Stepwise substitution of a minibinder directed at KdsC

The target was the bacterial 3-deoxy-D-manno-octulosonate 8-phosphate phosphatase KdsC.

Target sequence: MSVIEKAKQIRMLILDVDGVLTDGGIIVDSDGRETKVFNVYDGAGIELAHRAGLLTAIISGRYSAPVEHRARELKINEVYQGVADKVVVYNQLLSKYGITSEQTAYIGDDIFDIPLLKQAGLSFSPANGRQEVMNVVDFVTQANGGRGAVREAIEIILKAQGKWEEIGNK

Starting sequence of the 64-residue minibinder: DDDDFDEDDIRRKLADIAKEARRQLKAMGLEEDDTLVRAAIYNALKENGIPRSSINRILRPYLQ

Computed backbone of the complex, before any changes:
């Protein structure tokens, strides 16, 4: 099944954070406070996804307070941080929303994402993802993580579903 | 080195691959949006054994 055919089926986009919504950089100061840099085009993409009825979720192995704040701003439907086994949380999401794995897209960048990337109906890696990840995904984005990779994935999904319509009435 | 494919041959064929991608999108009732055309070409190259890590490099000059 082609990338476009898979994209037509997607009801939920599931995101890793570090290396996906960010470029993988984490700024830690002498007080132990973390700062992350998010991309505004990814944020706009997520808002447009919600307008089109696409659900969004975060599953992160790391806990980070900036992620909670950003997810709240963007009204991400489900946020799981500090997750030891991402597949367990993923299966809980399928059950909660009554959706199949073929109706999920996942974007991840590192080897710990591979079990989910193989289960999701449509899988993405950012352009700067690990080689092992790029070798197993359906589509490697042109954009890097933290530089529009999530926006690009959303555009593929919504355009394949005919839901992109000139958003913002340019 | 491990993956032996002829990038110049693929580049020569890109115009025909893109034409077919646009035809398929039209047959699916989708707009010929550059994003979708690129995804369709990406998928065609992947199905022809081109390494996923190389596809974006091959496509960059064509779709800009």
């Amino acid at each position: 099944m082609s990338v476009i055919e898979k994209a037509k089926q997607i009801r939920m986009l599931i995101l890793d954070v570090d290396g996906v919504l960010t470029d993988g950089g984490i700024i830690v100061d002498s007080d132990g406070r973390e700062t992350k840099v998010f991309n505004v085009y990814d944020g706009a993409g997520i808002e447009l996804a919600h307008r089109a009825g696409l659900l969004t979720a975060i599953i992160s192995g790391r806990y980070s307070a900036p992620v909670e704040h950003r997810a709240r701003e963007l009204k991400i439907n489900e946020v799981y941080q500090g997750v030891a086994d991402k597949v367990v949380v993923y299966n809980q999401l399928l059950s909660k929303y009554g959706i199949t794995s073929e109706q999920t897209a996942y974007i991840g960048d590192d080897i710990f994402d591979i079990p989910l990337l193989k289960q999701a109906g449509l899988s993405f890696s950012p352009a700067n993802g690990r080689q092992e990840v790029m070798n197993v995904v359906d589509f490697v984005t042109q954009a890097n993580g933290g530089r529009g990779a999530v926006r690009e994935a959303i555009e593929i999904i919504l355009k394949a579903q005919g839901k992109w319509e000139e958003i913002g009435n340019k | 080195d491990d993956d032996d494919f002829d990038e110049d041959d693929i580049r020569r064929k890109l115009a025909d691959i893109a034409k077919e991608a646009r035809r398929q999108l039209k047959a699916m009732g989708l707009e010929e949006d550059d994003t979708l055309v690129r995804a369709a070409i990406y998928n065609a190259l992947k199905e022809n054994g081109i390494p996923r890590s190389s596809i974006n490099r091959i496509l960059r000059p064509y779709l800009q």

All structures and binding outcomes described here were computed, and none was measured.

After the first step, A39E+A40L+K46L+N56H, the binder showed a large loss in predicted affinity relative to the starting design, which remained the baseline. No reliable complex could be modelled. In the binder's second helix, Ala39 had grazed target Ile4 and Phe139, Ala40 had grazed Ile4, and Lys46 had formed a salt bridge with target Asp138. Asn56, in the third helix, had hydrogen-bonded to the backbone of target Val140 and Thr141. Placing a carboxylate against hydrophobic groups and removing an ion pair were both plausible costs, but their effects could not be separated.

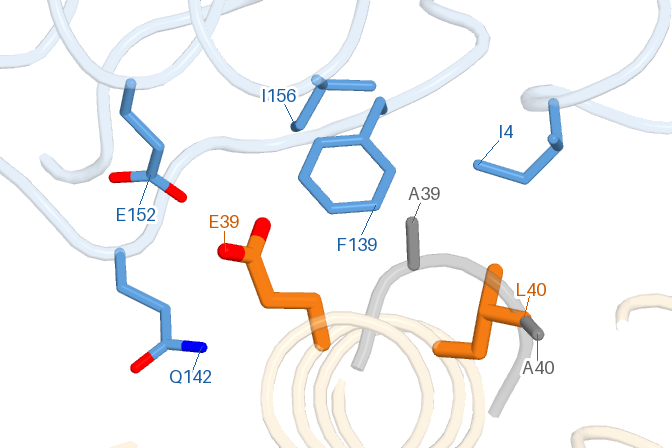
A39E and A40L beside target Ile4, Phe139 and Ile156, with old side chains in gray, new ones in orange and target residues in blue. Dashes in these pictures mark polar contacts in a single prediction; the description keeps to bonds found in a majority of the models.

For E31M+T35V+L36M+Y42F, the predicted binding outlook was positive, and this variant became the baseline. Binder loop residue Glu31 had made no lasting contact, whereas Met31 lay against target Lys159, Trp164 and Glu165. In the second helix, Met36 kept the leucine's contacts with target Lys159 and Ala160 and also reached Ile4. Val35 gave up the threonine's hydrogen bond to target Lys159, and Phe42 lost the tyrosine's bond to the Val140 backbone while still resting on Phe139 and Val140. The added hydrophobic contact apparently outweighed the lost bonds, although no single substitution could be credited.

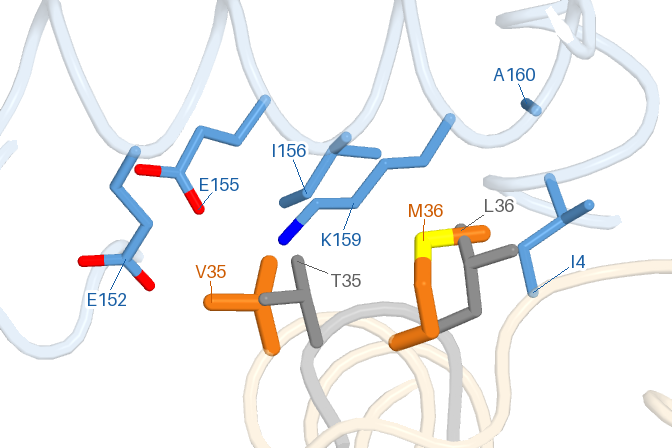
L36M and T35V near target Ile4, Ile156, Lys159 and Ala160.

When L63F was assessed, the binder outperformed the baseline in predicted binding, and the substitution was carried forward. Leu63, in the binder's C-terminal tail, had no persistent contact, and Phe63 only brushed target Gln142. So light a contact did not readily explain the gain.

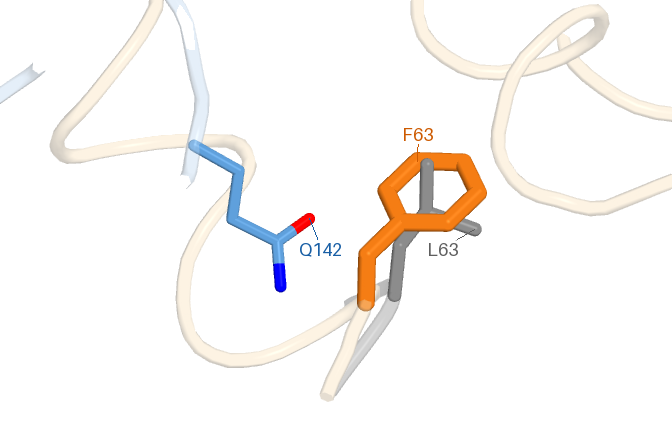
L63F beside target Gln142.

The computed reading of L25M+M36I+S53A+N56S was a probable loss in affinity, and the baseline was kept. Binder Met25, in the first helix, lost the leucine's faint contact with target Ile4, and the shorter, branched Ile36 no longer reached target Ala160. In the third helix, Ala53 could not make the serine's hydrogen bond to target Gln131, and Ser56 lacked the asparagine's bond to the Thr141 backbone. Several small losses may have added up, despite a salt bridge forming between binder Lys46 and target Asp138.

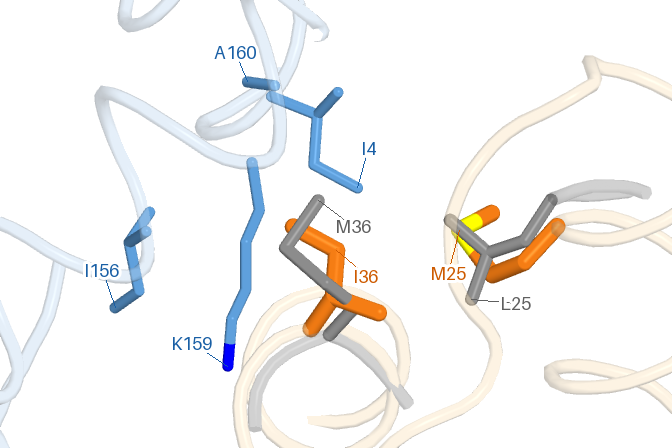
M36I and L25M near target Ile4, Lys159 and Ala160.

Next to the baseline, the F42Y+R52Q+S53A+F63T variant was predicted to bind the target less well and was set aside. Binder Tyr42 regained its hydrogen bond to the target Val140 backbone but no longer packed against that residue. Arg52, in the third helix, had bonded to the backbone of target Asn135 and Val137, whereas Gln52 here only leaned on Asn135. Ala53 again lacked the bond to target Gln131, while Thr63 settled against Gln142. The weakened hold of the third helix was one possible cause.

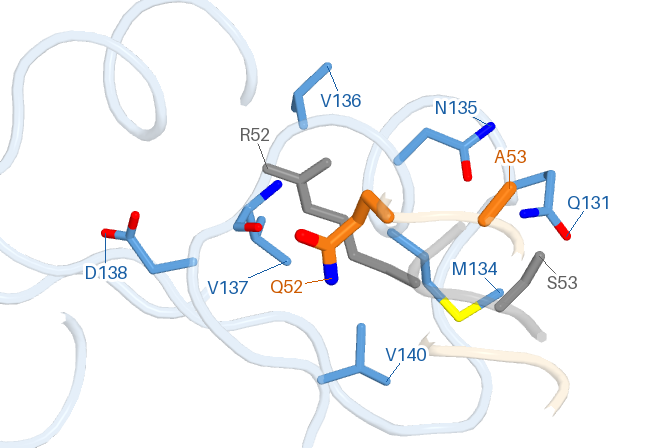
R52Q and S53A near target Gln131, Asn135 and Val137.

Following M31P+R38F+E47D+N56G, the modelled complex showed impaired binding, so the baseline stood. Binder Pro31 kept target Lys159 but lost Trp164 and Glu165. Arg38, in the second helix, had formed a salt bridge with target Glu152 and a hydrogen bond to the Val140 backbone. Phe38 could supply neither, although it packed against Phe139 and Gln142. Binder Asp47 and Gly56 made no lasting contact. The new aromatic packing apparently did not compensate for these combined losses.

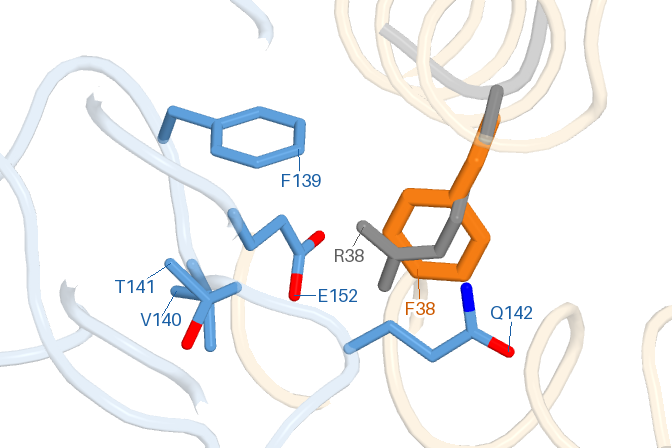
R38F among target Phe139, Val140, Gln142 and Glu152.

After F42W+R52K+N56Q+F63L, the binder showed lower predicted affinity than the baseline, and none of the substitutions was retained. Binder Trp42 stayed on target Phe139 and Val140 and added a hydrogen bond to the Asp138 backbone. Lys52 preserved the arginine's backbone bonds but not its packing on target Asn135 and Val140, and the longer Gln56 left Val140 and Thr141 for Ala127 and Met134. Thinner packing around Val140 may have contributed, as may reversal of the earlier gain at binder position 63.

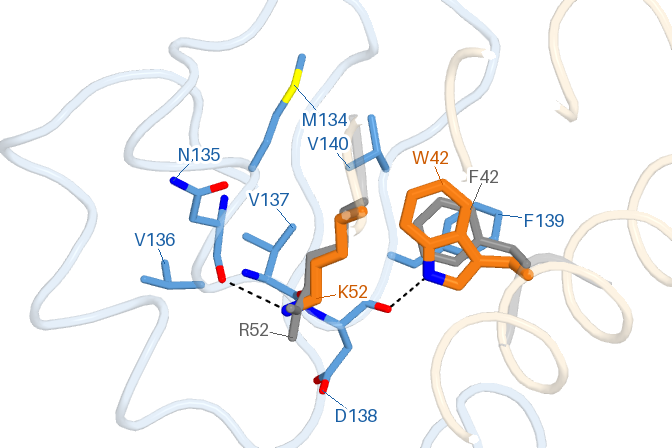
R52K and F42W along target Asn135 to Val140.

For R52Q alone, the predicted binding outlook was neutral, and Arg52 stayed in the baseline. Binder Gln52 hydrogen-bonded to the target Val137 backbone and, through its own main chain, to Asn135. Neighbouring Ser53 gained bonds to target Asn135, while Asn56 lost its bond to Thr141. A positive charge therefore seemed dispensable here, and R52Q by itself was unlikely to explain the loss in the fifth step.

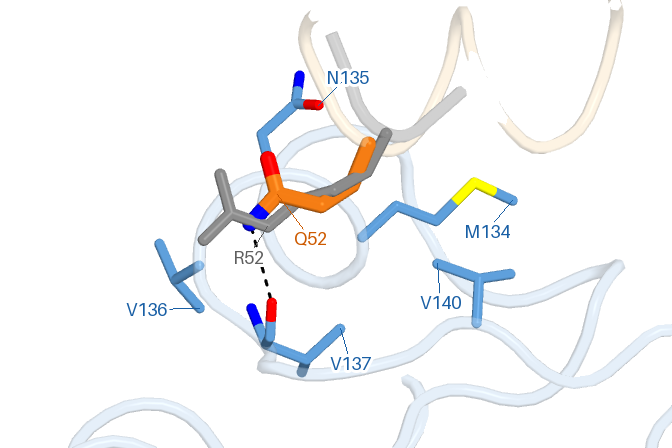
R52Q beside target Asn135, Val137 and Val140.

When L25E+R38F+R52L+S53T was assessed, the binder fell far below the baseline in predicted binding and was rejected. No dependable pose emerged, so only the former contacts could be examined. Binder Phe38 and Leu52 lacked the side-chain donors with which both arginines had held the target backbone, and Glu25 put a charge where leucine had grazed target Ile4. Thr53 preserved a hydroxyl group. Removing both arginine anchors together was a plausible source of the loss.

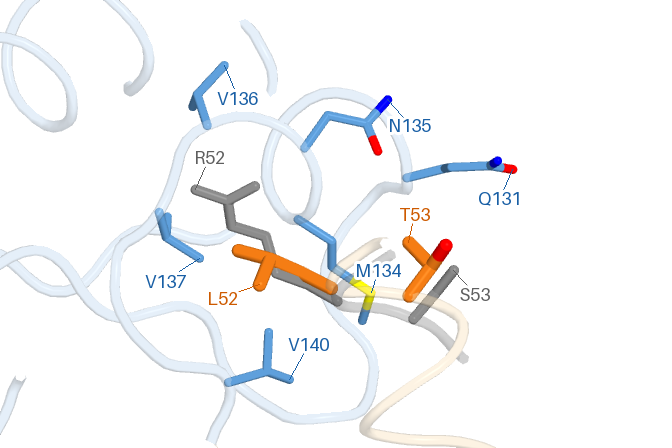
R52L and S53T near target Gln131, Met134, Asn135 and Val137.

The computed reading of L30M+M31Q+A39F+F42Y was a probable large loss in affinity, leaving the baseline unchanged. Binder Met30 extended the leucine's contact with target Ala160 to Ile4 and Lys8, whereas Gln31 lost Trp164 and Glu165. Phe39 added target Val3 and Ile4 to the alanine's partners, Phe139 and Ile156, and Tyr42 packed much as phenylalanine had. Binder Met36, however, lost Ile4. The bulky ring at position 39 may have crowded a site suited to a small residue, although the contacts did not establish this.

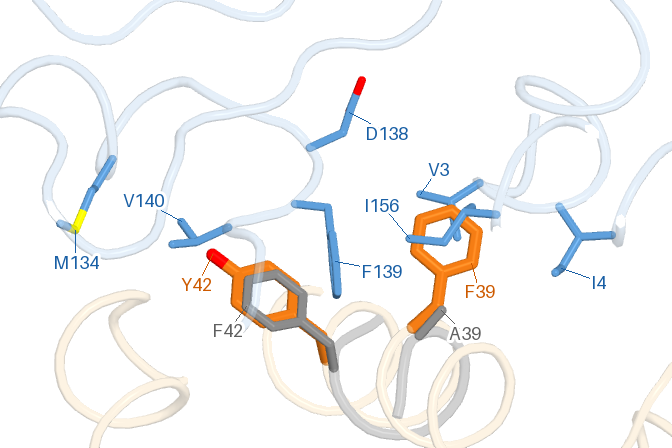
A39F and F42Y near target Val3, Ile4, Phe139, Val140 and Ile156.

Next to the baseline, the S53T variant was predicted to bind about equally well, and serine was kept. Binder Ser53 had hydrogen-bonded to target Gln131, whereas Thr53 packed against Gln131 and Met134. Contact from the added methyl group may have offset the missing bond.

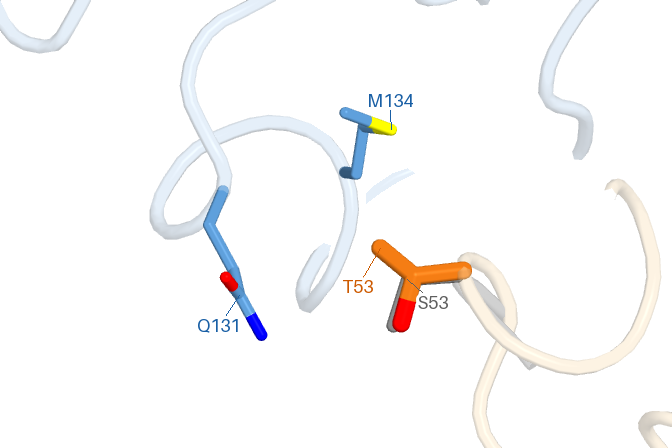
S53T beside target Gln131 and Met134.

Following M36L+F42M+S53L+Q64K, the modelled complex showed severely impaired binding, and the variant was discarded. Binder Leu36 held only target Lys159, losing Ile4 and Ala160, and Met42 held Phe139 without Val140. Leu53 exchanged the serine's hydrogen bond for packing on target Gln131, Met134 and Asn135. Terminal Lys64 lacked the main-chain bond that glutamine had made to target Gln142. Poorer coverage of the hydrophobic surface by the second helix was a likely contributor.

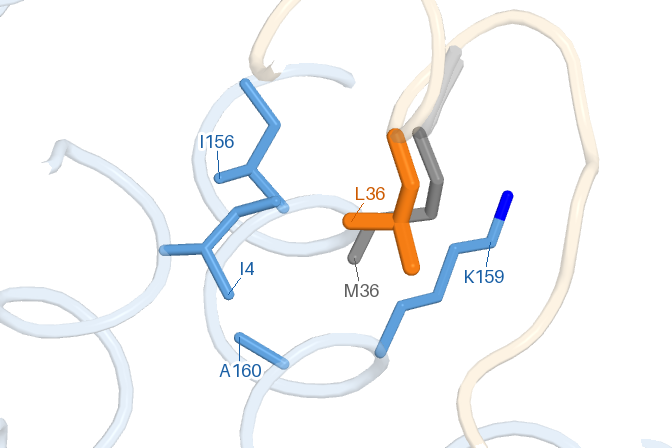
M36L near target Ile4, Ile156, Lys159 and Ala160.

After M36N, the binder showed a large drop in predicted affinity, and the baseline retained methionine. No credible complex was obtained. Binder Met36 had spanned target Ile4, Lys159 and Ala160, and a short polar amide was poorly suited to covering this largely aliphatic surface. Because the substitution was made alone, it gave direct computational evidence of the importance of position 36.

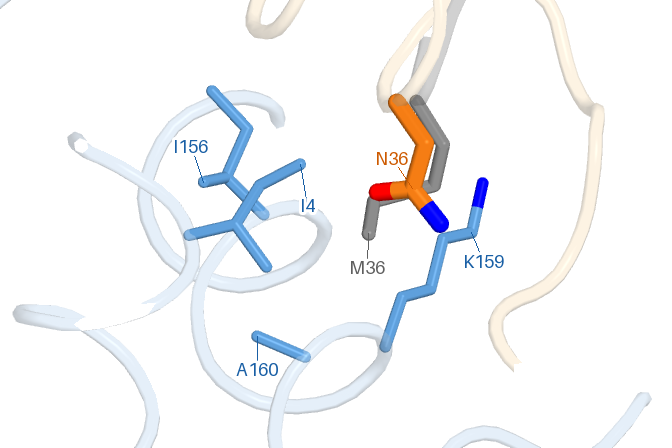
M36N among target Ile4, Ile156, Lys159 and Ala160.

For L30I+V35F+M36R+R52Y, the predicted binding outlook was strongly negative, and the baseline was again kept. The complex could not be placed with confidence. Binder Arg36 introduced a charge into the methionine's hydrophobic site, next to the like-charged target Lys159, which agreed with the preference inferred from M36N. The other substitutions could also have contributed, since they disturbed binder positions that had contacted target Ala160 (Leu30), Glu155 (Val35) and the Asn135 and Val137 backbone (Arg52).

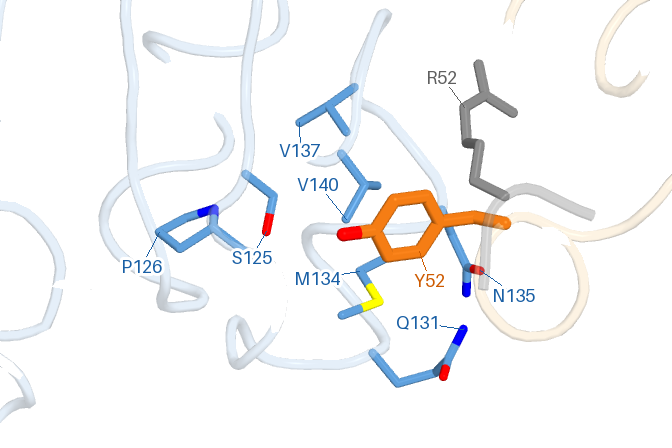
R52Y near target Met134, Asn135, Val137 and Val140, with the variant laid onto the earlier design's pose.

When I17L+M28E+N43S+R52Q was assessed, the binder surpassed the baseline in predicted binding and replaced it. In the first helix, position 17 remained out of contact, but Glu28 formed a salt bridge with target Lys8 where Met28 had no stable partner. Binder Ser43 preserved the asparagine's packing on target Ser2 and its bond to the Val3 backbone. Gln52 maintained the bonds to the target Asn135 and Val137 backbone. Since R52Q alone had been neutral, the new ion pair was a reasonable explanation, though it was not tested in isolation.

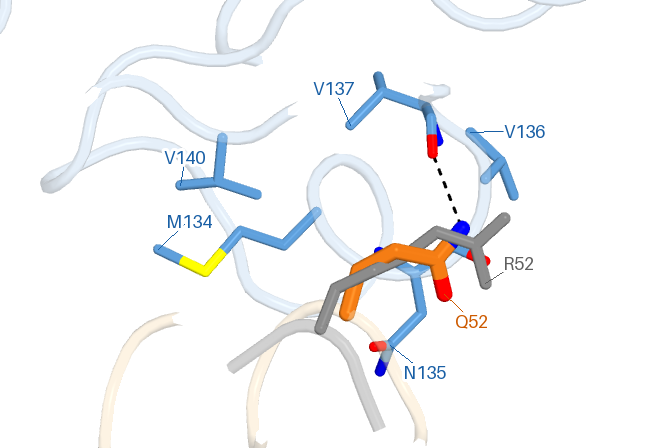
R52Q near target Met134, Asn135 and Val137.

The computed reading of L25T+L30I+Q52K+L59H was a probable large loss in affinity, and these substitutions were not adopted. Binder Thr25 still grazed target Ile4, but Ile30 shifted from Ala160 to Ile4, and the salt bridge between binder Glu28 and target Lys8 disappeared. Lys52 kept the bond to the target Val137 backbone but let go of Asn135, while His59 lost the leucine's light contact with Gln142. The interface thus appeared to have loosened in separate regions at once.

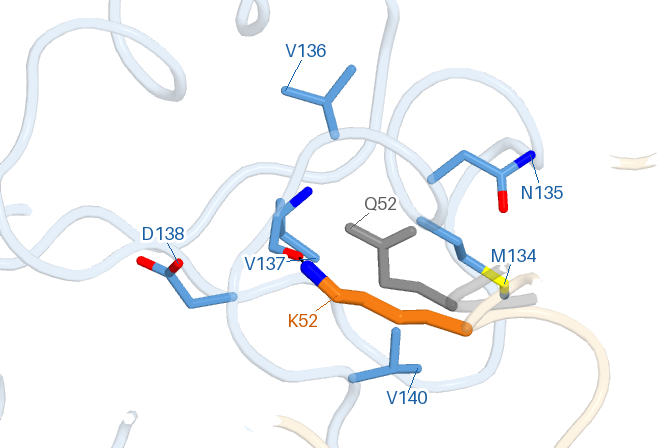
Q52K near target Asn135, Val137 and Asp138.

The best design overall came from the fifteenth step and was predicted to bind far better than the starting design, with a confidently modelled interface. It carried I17L+M28E+E31M+T35V+L36M+Y42F+N43S+R52Q+L63F.

Final sequence: DDDDFDEDDIRRKLADLAKEARRQLKAEGLMEDDVMVRAAIFSALKENGIPQSSINRILRPYFQ

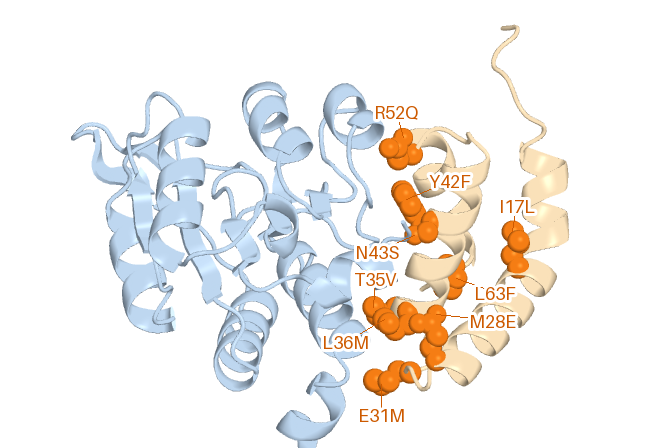
The whole final complex, with the target in pale blue, the binder in pale orange and side chains differing from the start as orange spheres.

Taken together, the predictions favored a hydrophobic centre bordered by polar anchors. The clearest requirement was a nonpolar side chain at binder position 36, with methionine best covering target Ile4, Lys159 and Ala160. Around it, the preferred designs placed Leu30 on target Ala160, Met31 on Lys159 and Trp164, a small Ala39 against Ile4 and Phe139, and Phe42 across Phe139 and Val140. Phe63 was also favored, for reasons that remained unclear.

At the borders, the predictions favored binder Arg38 opposite target Glu152, Glu28 opposite Lys8, and glutamine or arginine at position 52 to bond with the Asn135 and Val137 backbone. Serine and threonine served comparably at binder position 53, and Asn56 against target Val140 was never bettered. The predictions argued most firmly against a polar residue at binder position 36. Charge or bulk at position 39 and nonpolar replacements for the donors at positions 38 and 52 also appeared best avoided, although these inferences rested on combined substitutions.